**Scientist:** The target is the Core-binding (CB) domain-containing protein from Sphingobacterium, possibly just one domain of it: MVSSEKIKNDYLKLLQLIEKEAANETTIQAYLNYLNNYKDRFINEDNIQHGQELREFLKGANRFSDEFSFSNQNISQIRTLINSIYESLNNS

The starting nanobody, numbered sequentially along its chain, is: QLQLVESGGGLVQAGGSMRLSCAASRNIIQEVMGWHRQAPGKQRELVAKILEELIFYADSVKGRFTISRDNTKNTVYLQMNSLKVEDTAVYYCAAEGVDGRPPYWGQGTQVTVSS

Backbone model:
Amino acid sequence: MVSSEKIKNDYLKLLQLIEKEAANETTIQAYLNYLNNYKDRFINEDNIQHGQELREFLKGANRFSDEFSFSNQNISQIRTLINSIYESLNNS
Amino acid sequence: QLQLVESGGGLVQAGGSMRLSCAASRNIIQEVMGWHRQAPGKQRELVAKILEELIFYADSVKGRFTISRDNTKNTVYLQMNSLKVEDTAVYYCAAEGVDGRPPYWGQGTQVTVSS
Repeated sequence: MVSSEKIKNDYLKLLQLIEKEAANETTIQAYLNYLNNYKDRFINEDNIQHGQELREFLKGANRFSDEFSFSNQNISQIRTLINSIYESLNNS
Repeated sequence: QLQLVESGGGLVQAGGSMRLSCAASRNIIQEVMGWHRQAPGKQRELVAKILEELIFYADSVKGRFTISRDNTKNTVYLQMNSLKVEDTAVYYCAAEGVDGRPPYWGQGTQVTVSS
């Protein structure tokens, strides 16, 4: 199972979608910067060792975004990617 | 369980300032902490929330209110400046609900702004 590679790819795609959403939204830009500060934790090769920490991070980050007005075009994929990362961390 | 206790509310004249405090019974470092308020006859509304370096303010308070936290004291603060009569409400501290966990609420503290 290549859960580290899947987690890496999903997080990178999530960042791309959030970057599109941030383009005229200062609050979402701050959120993108926050997610980027944690990027290495998701990209580094030992996601299994950090799984619980990454899950807790995602729970808080996701809840914080509830008041954001994500576009209809991207919101479904954003939420799907977050769930996929949760599942990958849980199965690691 | 997490217990939240607000303090600092009271009566203040319009244009004045007030600082609310919310003491948590345990570590809140990874919690999304927020202040909500409920005016008579209105639904409870988010005022501000904080997660690590991320801060969000409702439009109605932006530039006048400041949320902050002191993790060594497990305490969240709301500094309210340039108070308006419309800010009159019961203010509640919250640890926001996440991923199936319900939110924790304080008992609330009354803020009354007189003209």

**Colleague:** The structures are computed, so every effect on binding is a prediction rather than a measurement.

**Scientist:** Tell me what the nanobody swap Pro103Tyr does to affinity for the target.

**Colleague:** It lowers predicted affinity. Neither residue at this CDR3 position keeps a contact with the target, but the binder's Val98 stops packing against target Arg63, and its Asp99 against target Lys59. Proline may help hold the loop in shape.

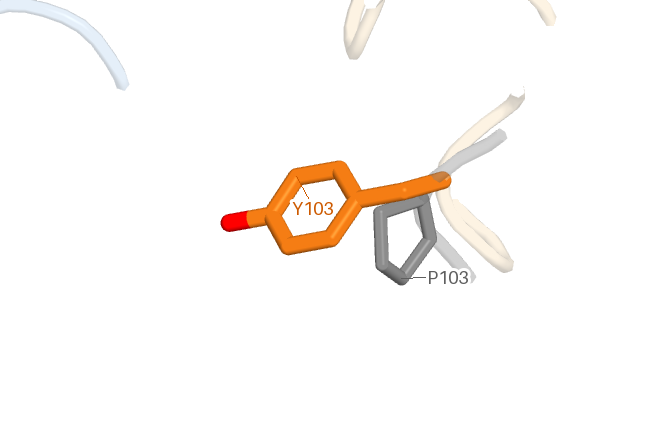
Pro103Tyr, with the old side chain gray and the new one orange; target residues, blue in close-ups, are too distant to appear. The close-ups each come from a single predicted structure, whose polar contacts are dashed; the text goes by what most predictions agree on, which may be fewer bonds.

**Scientist:** If the starting design acquires Ile55Thr and Gly97Asp, which direction would binding move?

**Colleague:** Probably nowhere; the prediction is about flat. Position 55 in CDR2 only grazes target Phe64 either way. In CDR3, Asp97 merely brushes target Arg63, where glycine made a backbone hydrogen bond. Binder Lys49 loses its salt bridge to target Glu67 but also escapes the like charge of Arg63, which may compensate. Binder Glu52 loses its hydrogen bond to target Tyr38.

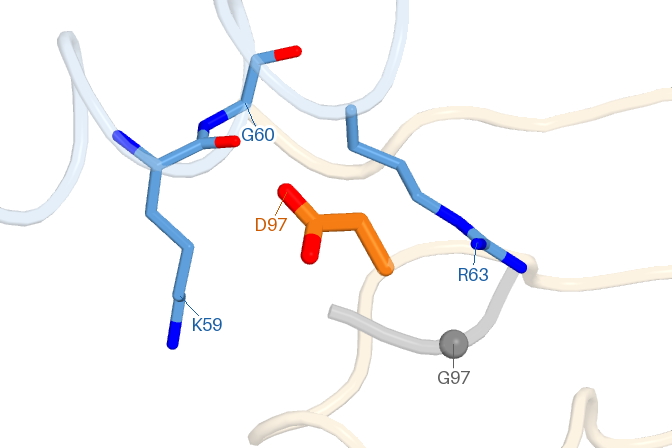
Gly97Asp beside target Lys59, Gly60 and Arg63.

**Scientist:** What happens to binding in the Val32Ile candidate?

**Colleague:** It is predicted to go up, and this candidate becomes the parent for subsequent swaps. Valine in CDR1 rests against target Gly60 and Arg63. Isoleucine keeps both and reaches Phe64, so its extra carbon plausibly fills a gap beside that ring. Binder Phe56 also gains target Phe68, although binder Glu52 loses its bond to target Tyr38.

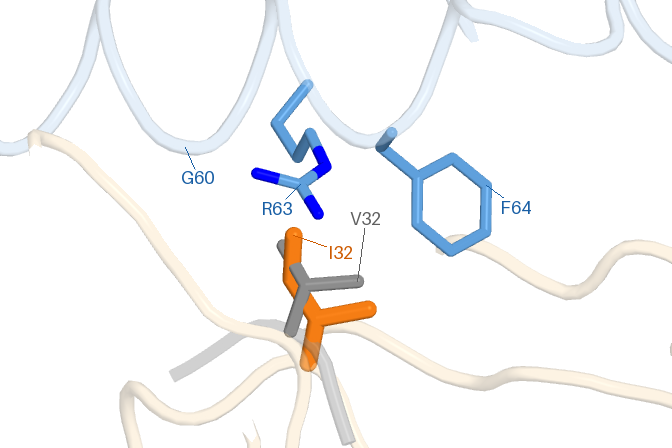
Val32Ile with target Gly60, Arg63 and Phe64.

**Scientist:** Tell me what Gln30Lys with Phe56Tyr does to affinity.

**Colleague:** The pair raises predicted affinity, and both join Ile32 in the parent. In CDR2, Tyr56 keeps the ring's packing against target Phe64, Glu67 and Phe68 and adds a hydrogen bond to the Glu67 backbone. Binder position 30, in CDR1, has no lasting target contact before or after. This comparison alone cannot divide the credit.

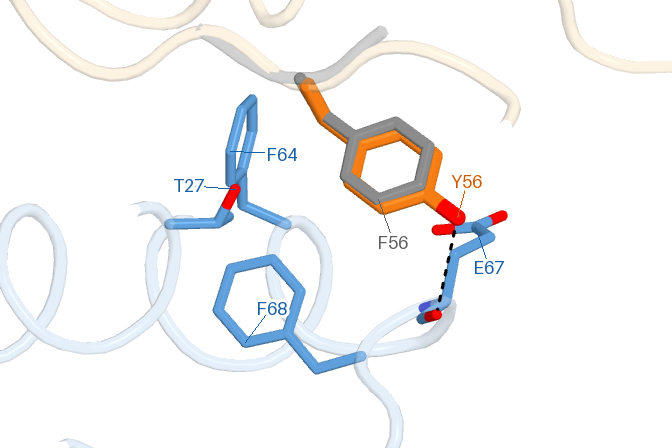
Phe56Tyr with target Thr27, Phe64, Glu67 and Phe68.

**Scientist:** Suppose the parent acquires Gly97Asp and Val98Thr. Which way would binding move?

**Colleague:** It is expected to stay about level, so the parent stands. Asp97 gives up glycine's backbone hydrogen bond to target Arg63. Valine at 98 lay against target Lys59 and Arg63, while threonine keeps only Lys59. These particular CDR3 contacts seem dispensable, or the added negative charge near two basic residues offsets their loss.

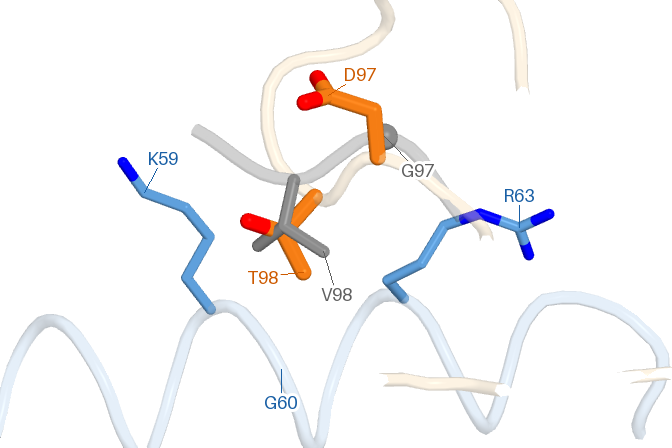
Gly97Asp and Val98Thr near target Lys59, Gly60 and Arg63.

**Scientist:** What happens to binding with Leu51Tyr and Leu54Phe?

**Colleague:** Predicted binding falls sharply, and the nanobody can no longer be placed reliably. In the parent's CDR2, Leu51 meets target Phe64, and Leu54 nestles among target Ala30, Tyr31, Tyr34 and Phe64. Aromatic rings may be too bulky for this hydrophobic patch between helices, though either swap could be responsible.

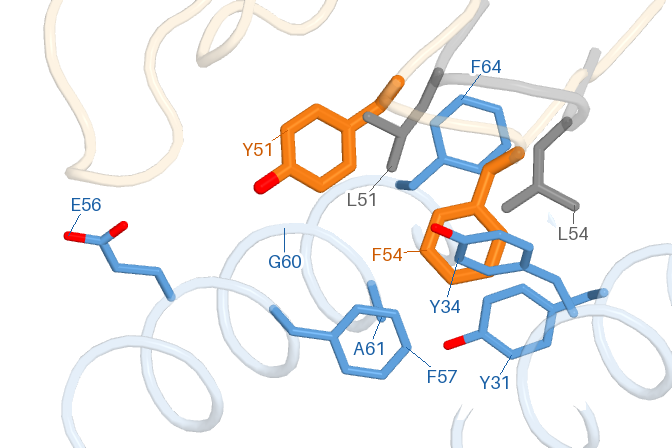
Leu51Tyr and Leu54Phe amid target residues including Tyr31, Tyr34, Gly60 and Phe64.

**Scientist:** Tell me what Glu53Met plus Leu54Gln does to affinity.

**Colleague:** It lowers computed affinity greatly, leaving no trustworthy arrangement to inspect. The parent's Glu53, also in CDR2, leans on target Tyr34. Putting a polar amide into the hydrophobic site of Leu54 is a plausible cost, but I cannot separate it from the methionine's effect.

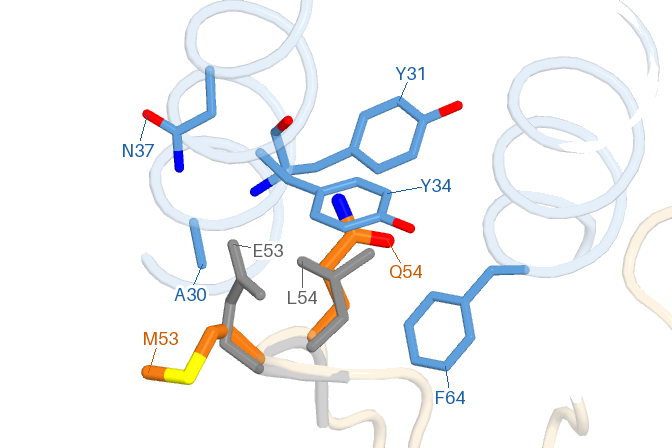
Glu53Met and Leu54Gln laid onto the parent's pose, with target Ala30, Tyr31, Tyr34, Asn37 and Phe64.

**Scientist:** If the parent takes Glu53Asp alone, where would binding go?

**Colleague:** Downward, by the prediction. Aspartate keeps the charge but is one carbon shorter, and the packing against target Tyr34 disappears. Binder Tyr56 also loses its hydrogen bond to the target backbone. Reach seems to matter at 53, since the same charge is not enough.

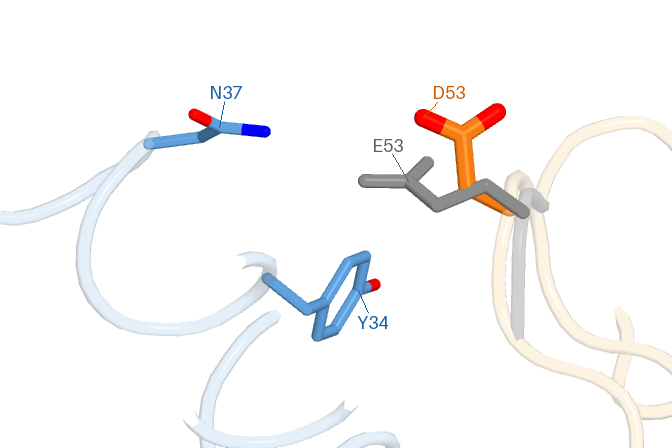
Glu53Asp with target Tyr34 and Asn37.

**Scientist:** What happens to binding in the candidate with Lys49His and Ile50Trp?

**Colleague:** It is predicted to drop steeply, with the binding geometry unresolved. Both sit in CDR2. Although close to the positive target Arg63, Lys49 forms a salt bridge with target Glu67, lies against Phe64 and hydrogen-bonds to its backbone. Ile50 only skims that phenylalanine. Lysine has more to lose, but tryptophan's bulk could also hurt.

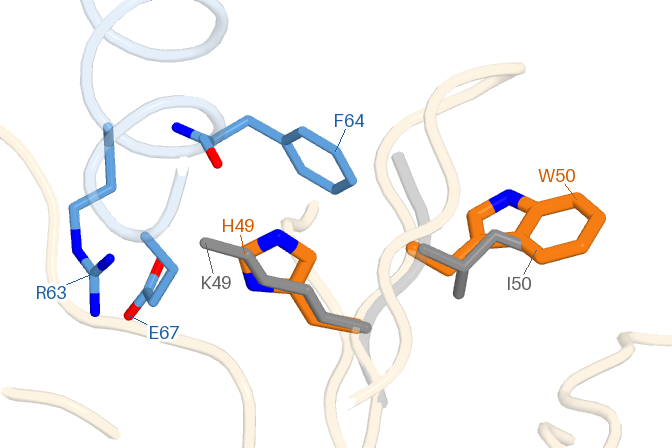
Lys49His and Ile50Trp laid onto the parent's pose, with target Arg63, Phe64 and Glu67.

**Scientist:** Tell me what Ile55Trp does to affinity.

**Colleague:** It lowers modelled affinity. Isoleucine makes glancing contact with target Thr27 and Phe64, whereas tryptophan settles against target Ala30. Meanwhile binder Tyr56 loses its bond to the target backbone. The large ring may gain its contact by nudging the rest of CDR2 out of position.

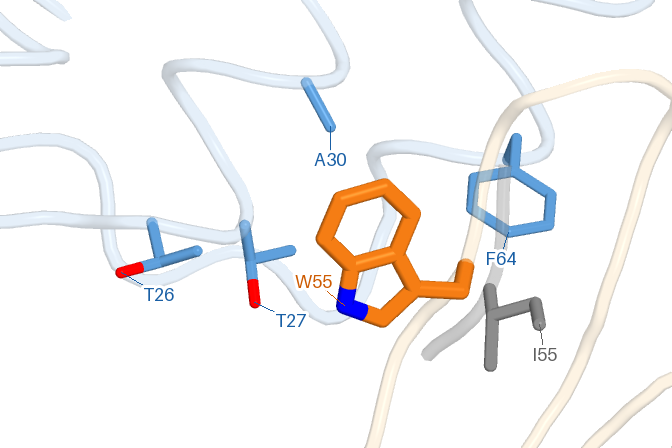
Ile55Trp with target Thr26, Thr27, Ala30 and Phe64.

**Scientist:** Were the parent to acquire Leu51Phe and Leu54Glu, which direction would binding move?

**Colleague:** Far downward in the prediction, with no dependable placement on the target. Glutamate would bring a charge into the nonpolar site Leu54 fills, where shedding water is costly. Phenylalanine would add bulk where Leu51 meets target Phe64. Either could explain the fall.

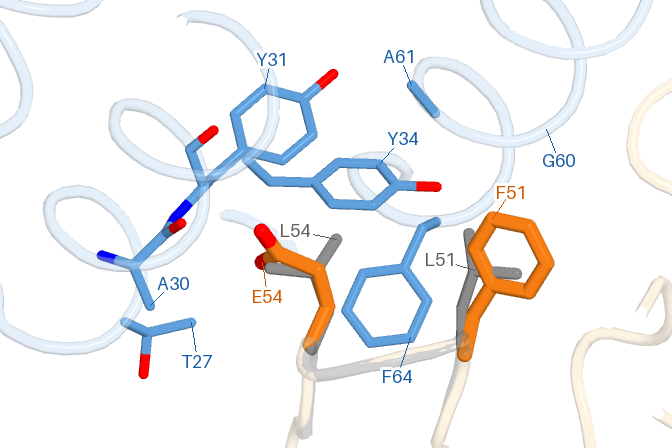
Leu51Phe and Leu54Glu laid onto the parent's pose, with target residues including Tyr31, Tyr34 and Phe64.

**Scientist:** What happens to binding with the reversal Tyr56Phe?

**Colleague:** Predicted binding stays about put, and the parent keeps tyrosine. Phenylalanine still covers target Phe64, Glu67 and Phe68, losing only the hydrogen bond to the Glu67 backbone. The hydroxyl therefore seems to add little. That hints that binder Lys30 contributes to the earlier gain, though no contact explains how. It also cautions against blaming other declines on this bond alone.

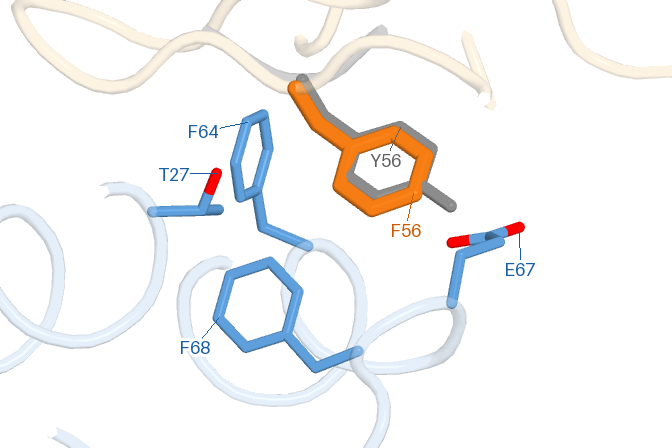
Tyr56Phe with target Thr27, Phe64, Glu67 and Phe68.

**Scientist:** Tell me what Leu54Ile with Glu96Asp does to affinity.

**Colleague:** It leaves predicted affinity about unchanged, so neither is kept. Like leucine, isoleucine contacts target Ala30, Tyr31, Tyr34 and Phe64. In CDR3, Asp96 preserves the salt bridge to target Arg63 and also packs against it, while binder Tyr56 and Gly97 lose their hydrogen bonds to the target. Keeping each side chain's chemical character appears sufficient here.

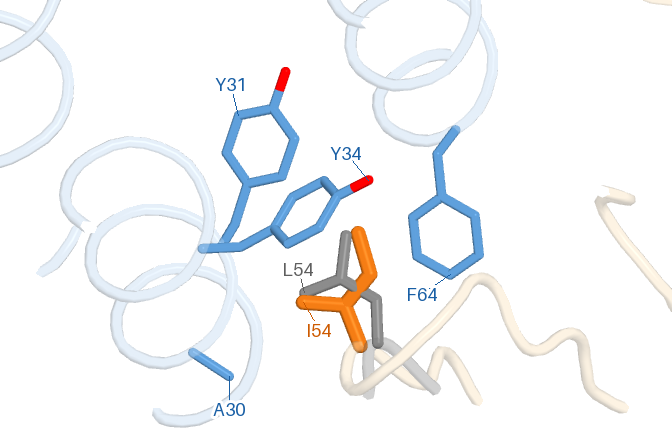
Leu54Ile with target Ala30, Tyr31, Tyr34 and Phe64.

**Scientist:** If the parent gains Ile50Asn, which way would binding go?

**Colleague:** Probably nowhere; computed binding is about flat, and the parent stands. Either residue scarcely reaches target Phe64, which may be why a polar replacement is tolerated. Binder Tyr56 loses its bond to the target backbone without evident cost.

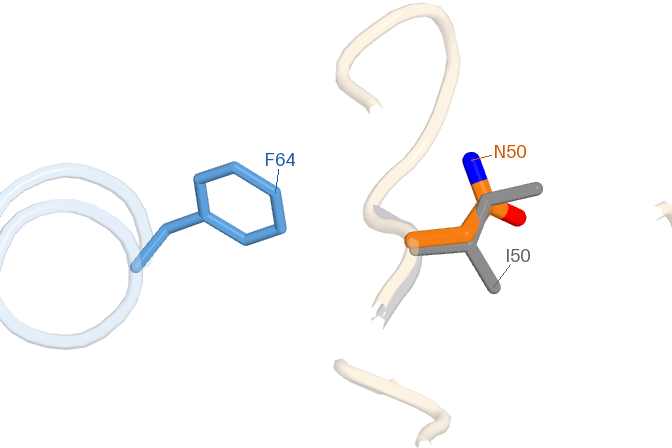
Ile50Asn beside target Phe64.

**Scientist:** What happens to binding with Lys49His by itself?

**Colleague:** It is predicted to plunge, and no credible bound arrangement emerges. So this swap does severe damage even without Ile50Trp. Histidine is shorter and mostly neutral, and probably cannot replace lysine's salt bridge to target Glu67 or its bond to the Phe64 backbone. An earlier candidate loses that salt bridge and holds level, so lysine's reach, packing and hydrogen bond may matter more than the charge pair.

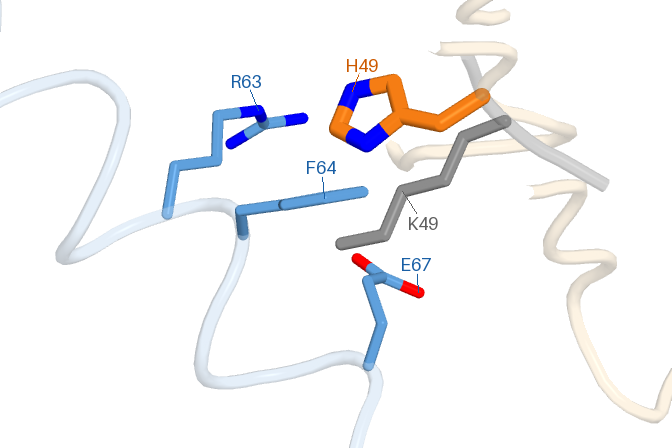
Lys49His with target Arg63, Phe64 and Glu67.

**Scientist:** Tell me what Ile32Trp and Glu52Trp together do to affinity.

**Colleague:** They lower expected affinity drastically, leaving the nanobody's position uncertain. The parent's Ile32 fits against target Gly60, Arg63 and Phe64, while its Glu52, in CDR2, rests on target Tyr34 and hydrogen-bonds to it. Tryptophan could overcrowd the first site, and it removes the carboxylate from the second. Their separate costs are unknown.

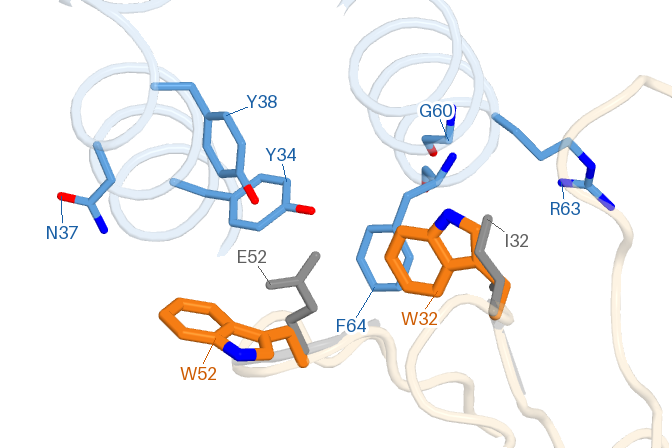
Ile32Trp and Glu52Trp laid onto the parent's pose, with target residues including Tyr34, Gly60, Arg63 and Phe64.

**Scientist:** Suppose the parent acquires Leu54Phe and Asp99Leu. Where would binding move?

**Colleague:** Steeply downward in the prediction, with a complex too uncertain to show new contacts. Phenylalanine again may overfill the site of Leu54. But Asp99 in CDR3 lies against target Lys59, and leucine removes a negative charge beside that basic residue, so the ring cannot take sole blame.

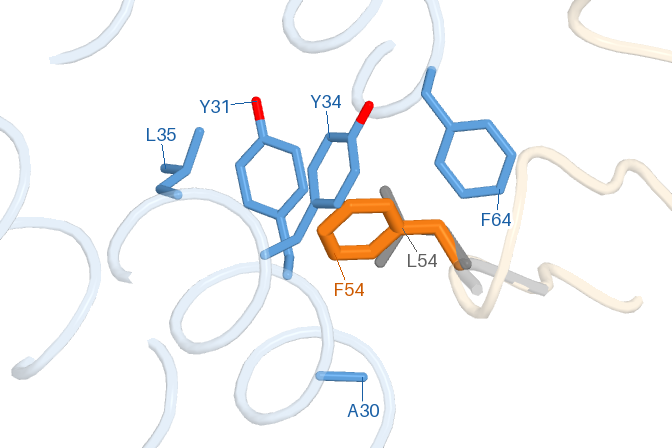
Leu54Phe laid onto the parent's pose, with target Ala30, Tyr31, Tyr34, Leu35 and Phe64.

**Scientist:** What happens to binding with Leu54Ile alone?

**Colleague:** It is predicted to hold about steady, so leucine stays. Isoleucine retains target Ala30, Tyr31, Tyr34 and Phe64, and binder Leu51 picks up target Gly60. The site appears to accept different branching when size and hydrophobicity are preserved.

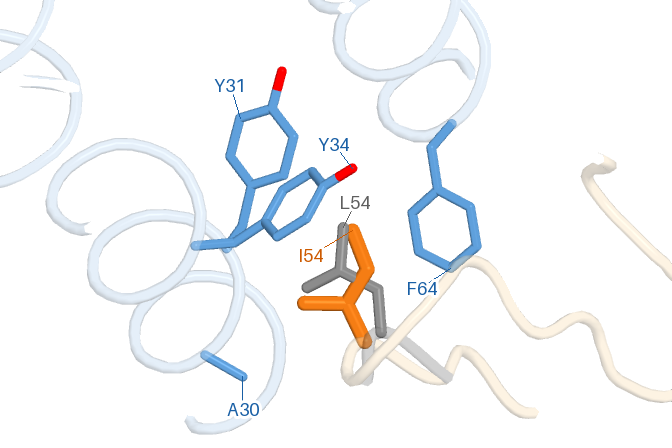
Leu54Ile among target Ala30, Tyr31, Tyr34 and Phe64.

**Scientist:** Tell me what Glu52Asp does to affinity.

**Colleague:** It leaves modelled affinity essentially unchanged and is not carried forward. Aspartate keeps both the packing and the hydrogen bond with target Tyr34, and binder Leu51 again gains target Gly60. A shorter acid can apparently reach the tyrosine from 52, unlike from 53.

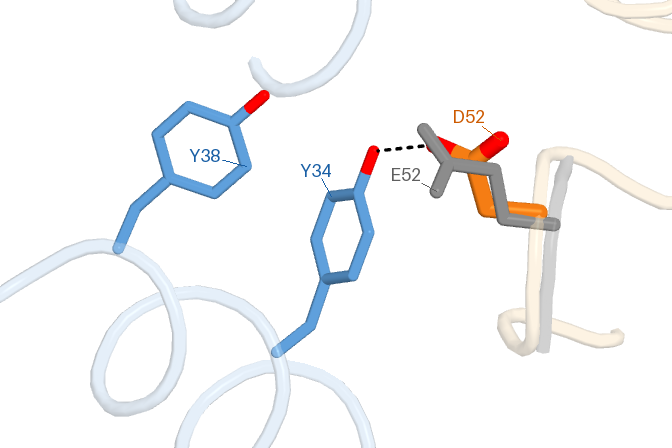
Glu52Asp with target Tyr34 and Tyr38.

**Scientist:** Which design comes out best overall?

**Colleague:** The parent carrying Gln30Lys, Val32Ile and Phe56Tyr. Its predicted binding is far better than the starting design's, with moderate confidence in the modelled interface. Its sequence is: QLQLVESGGGLVQAGGSMRLSCAASRNIIKEIMGWHRQAPGKQRELVAKILEELIYYADSVKGRFTISRDNTKNTVYLQMNSLKVEDTAVYYCAAEGVDGRPPYWGQGTQVTVSS

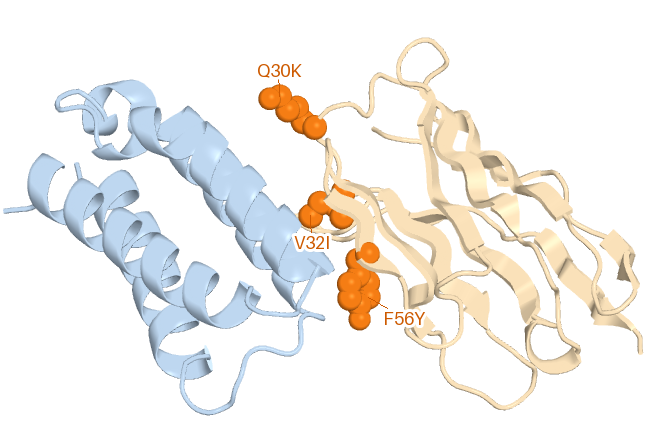
The whole final complex, with the target pale blue, the binder pale orange and side chains that differ from the start as orange spheres.

**Scientist:** What does this target want from a binder?

**Colleague:** The predictions favor close packing around target Phe64 and Tyr34, mostly from CDR2. On the binder, that means isoleucine at 32, leucine or isoleucine at 54, and tyrosine or phenylalanine at 56. Leucine is the safest choice at 51, though it changes only alongside 54.

Around that core, they favor binder Lys49 reaching target Glu67 and the Phe64 backbone, with either acid at 52 and the longer glutamate at 53 meeting target Tyr34. In CDR3 they support an acid at 96 facing target Arg63, and proline at 103. Binder positions 50, 97 and 98 appear to allow some change.

They argue against histidine at 49 and tryptophan at 55. From paired swaps only, they also discourage aromatic, polar or charged residues at 54, aromatic rings at 51, and tryptophans at 32 and 52.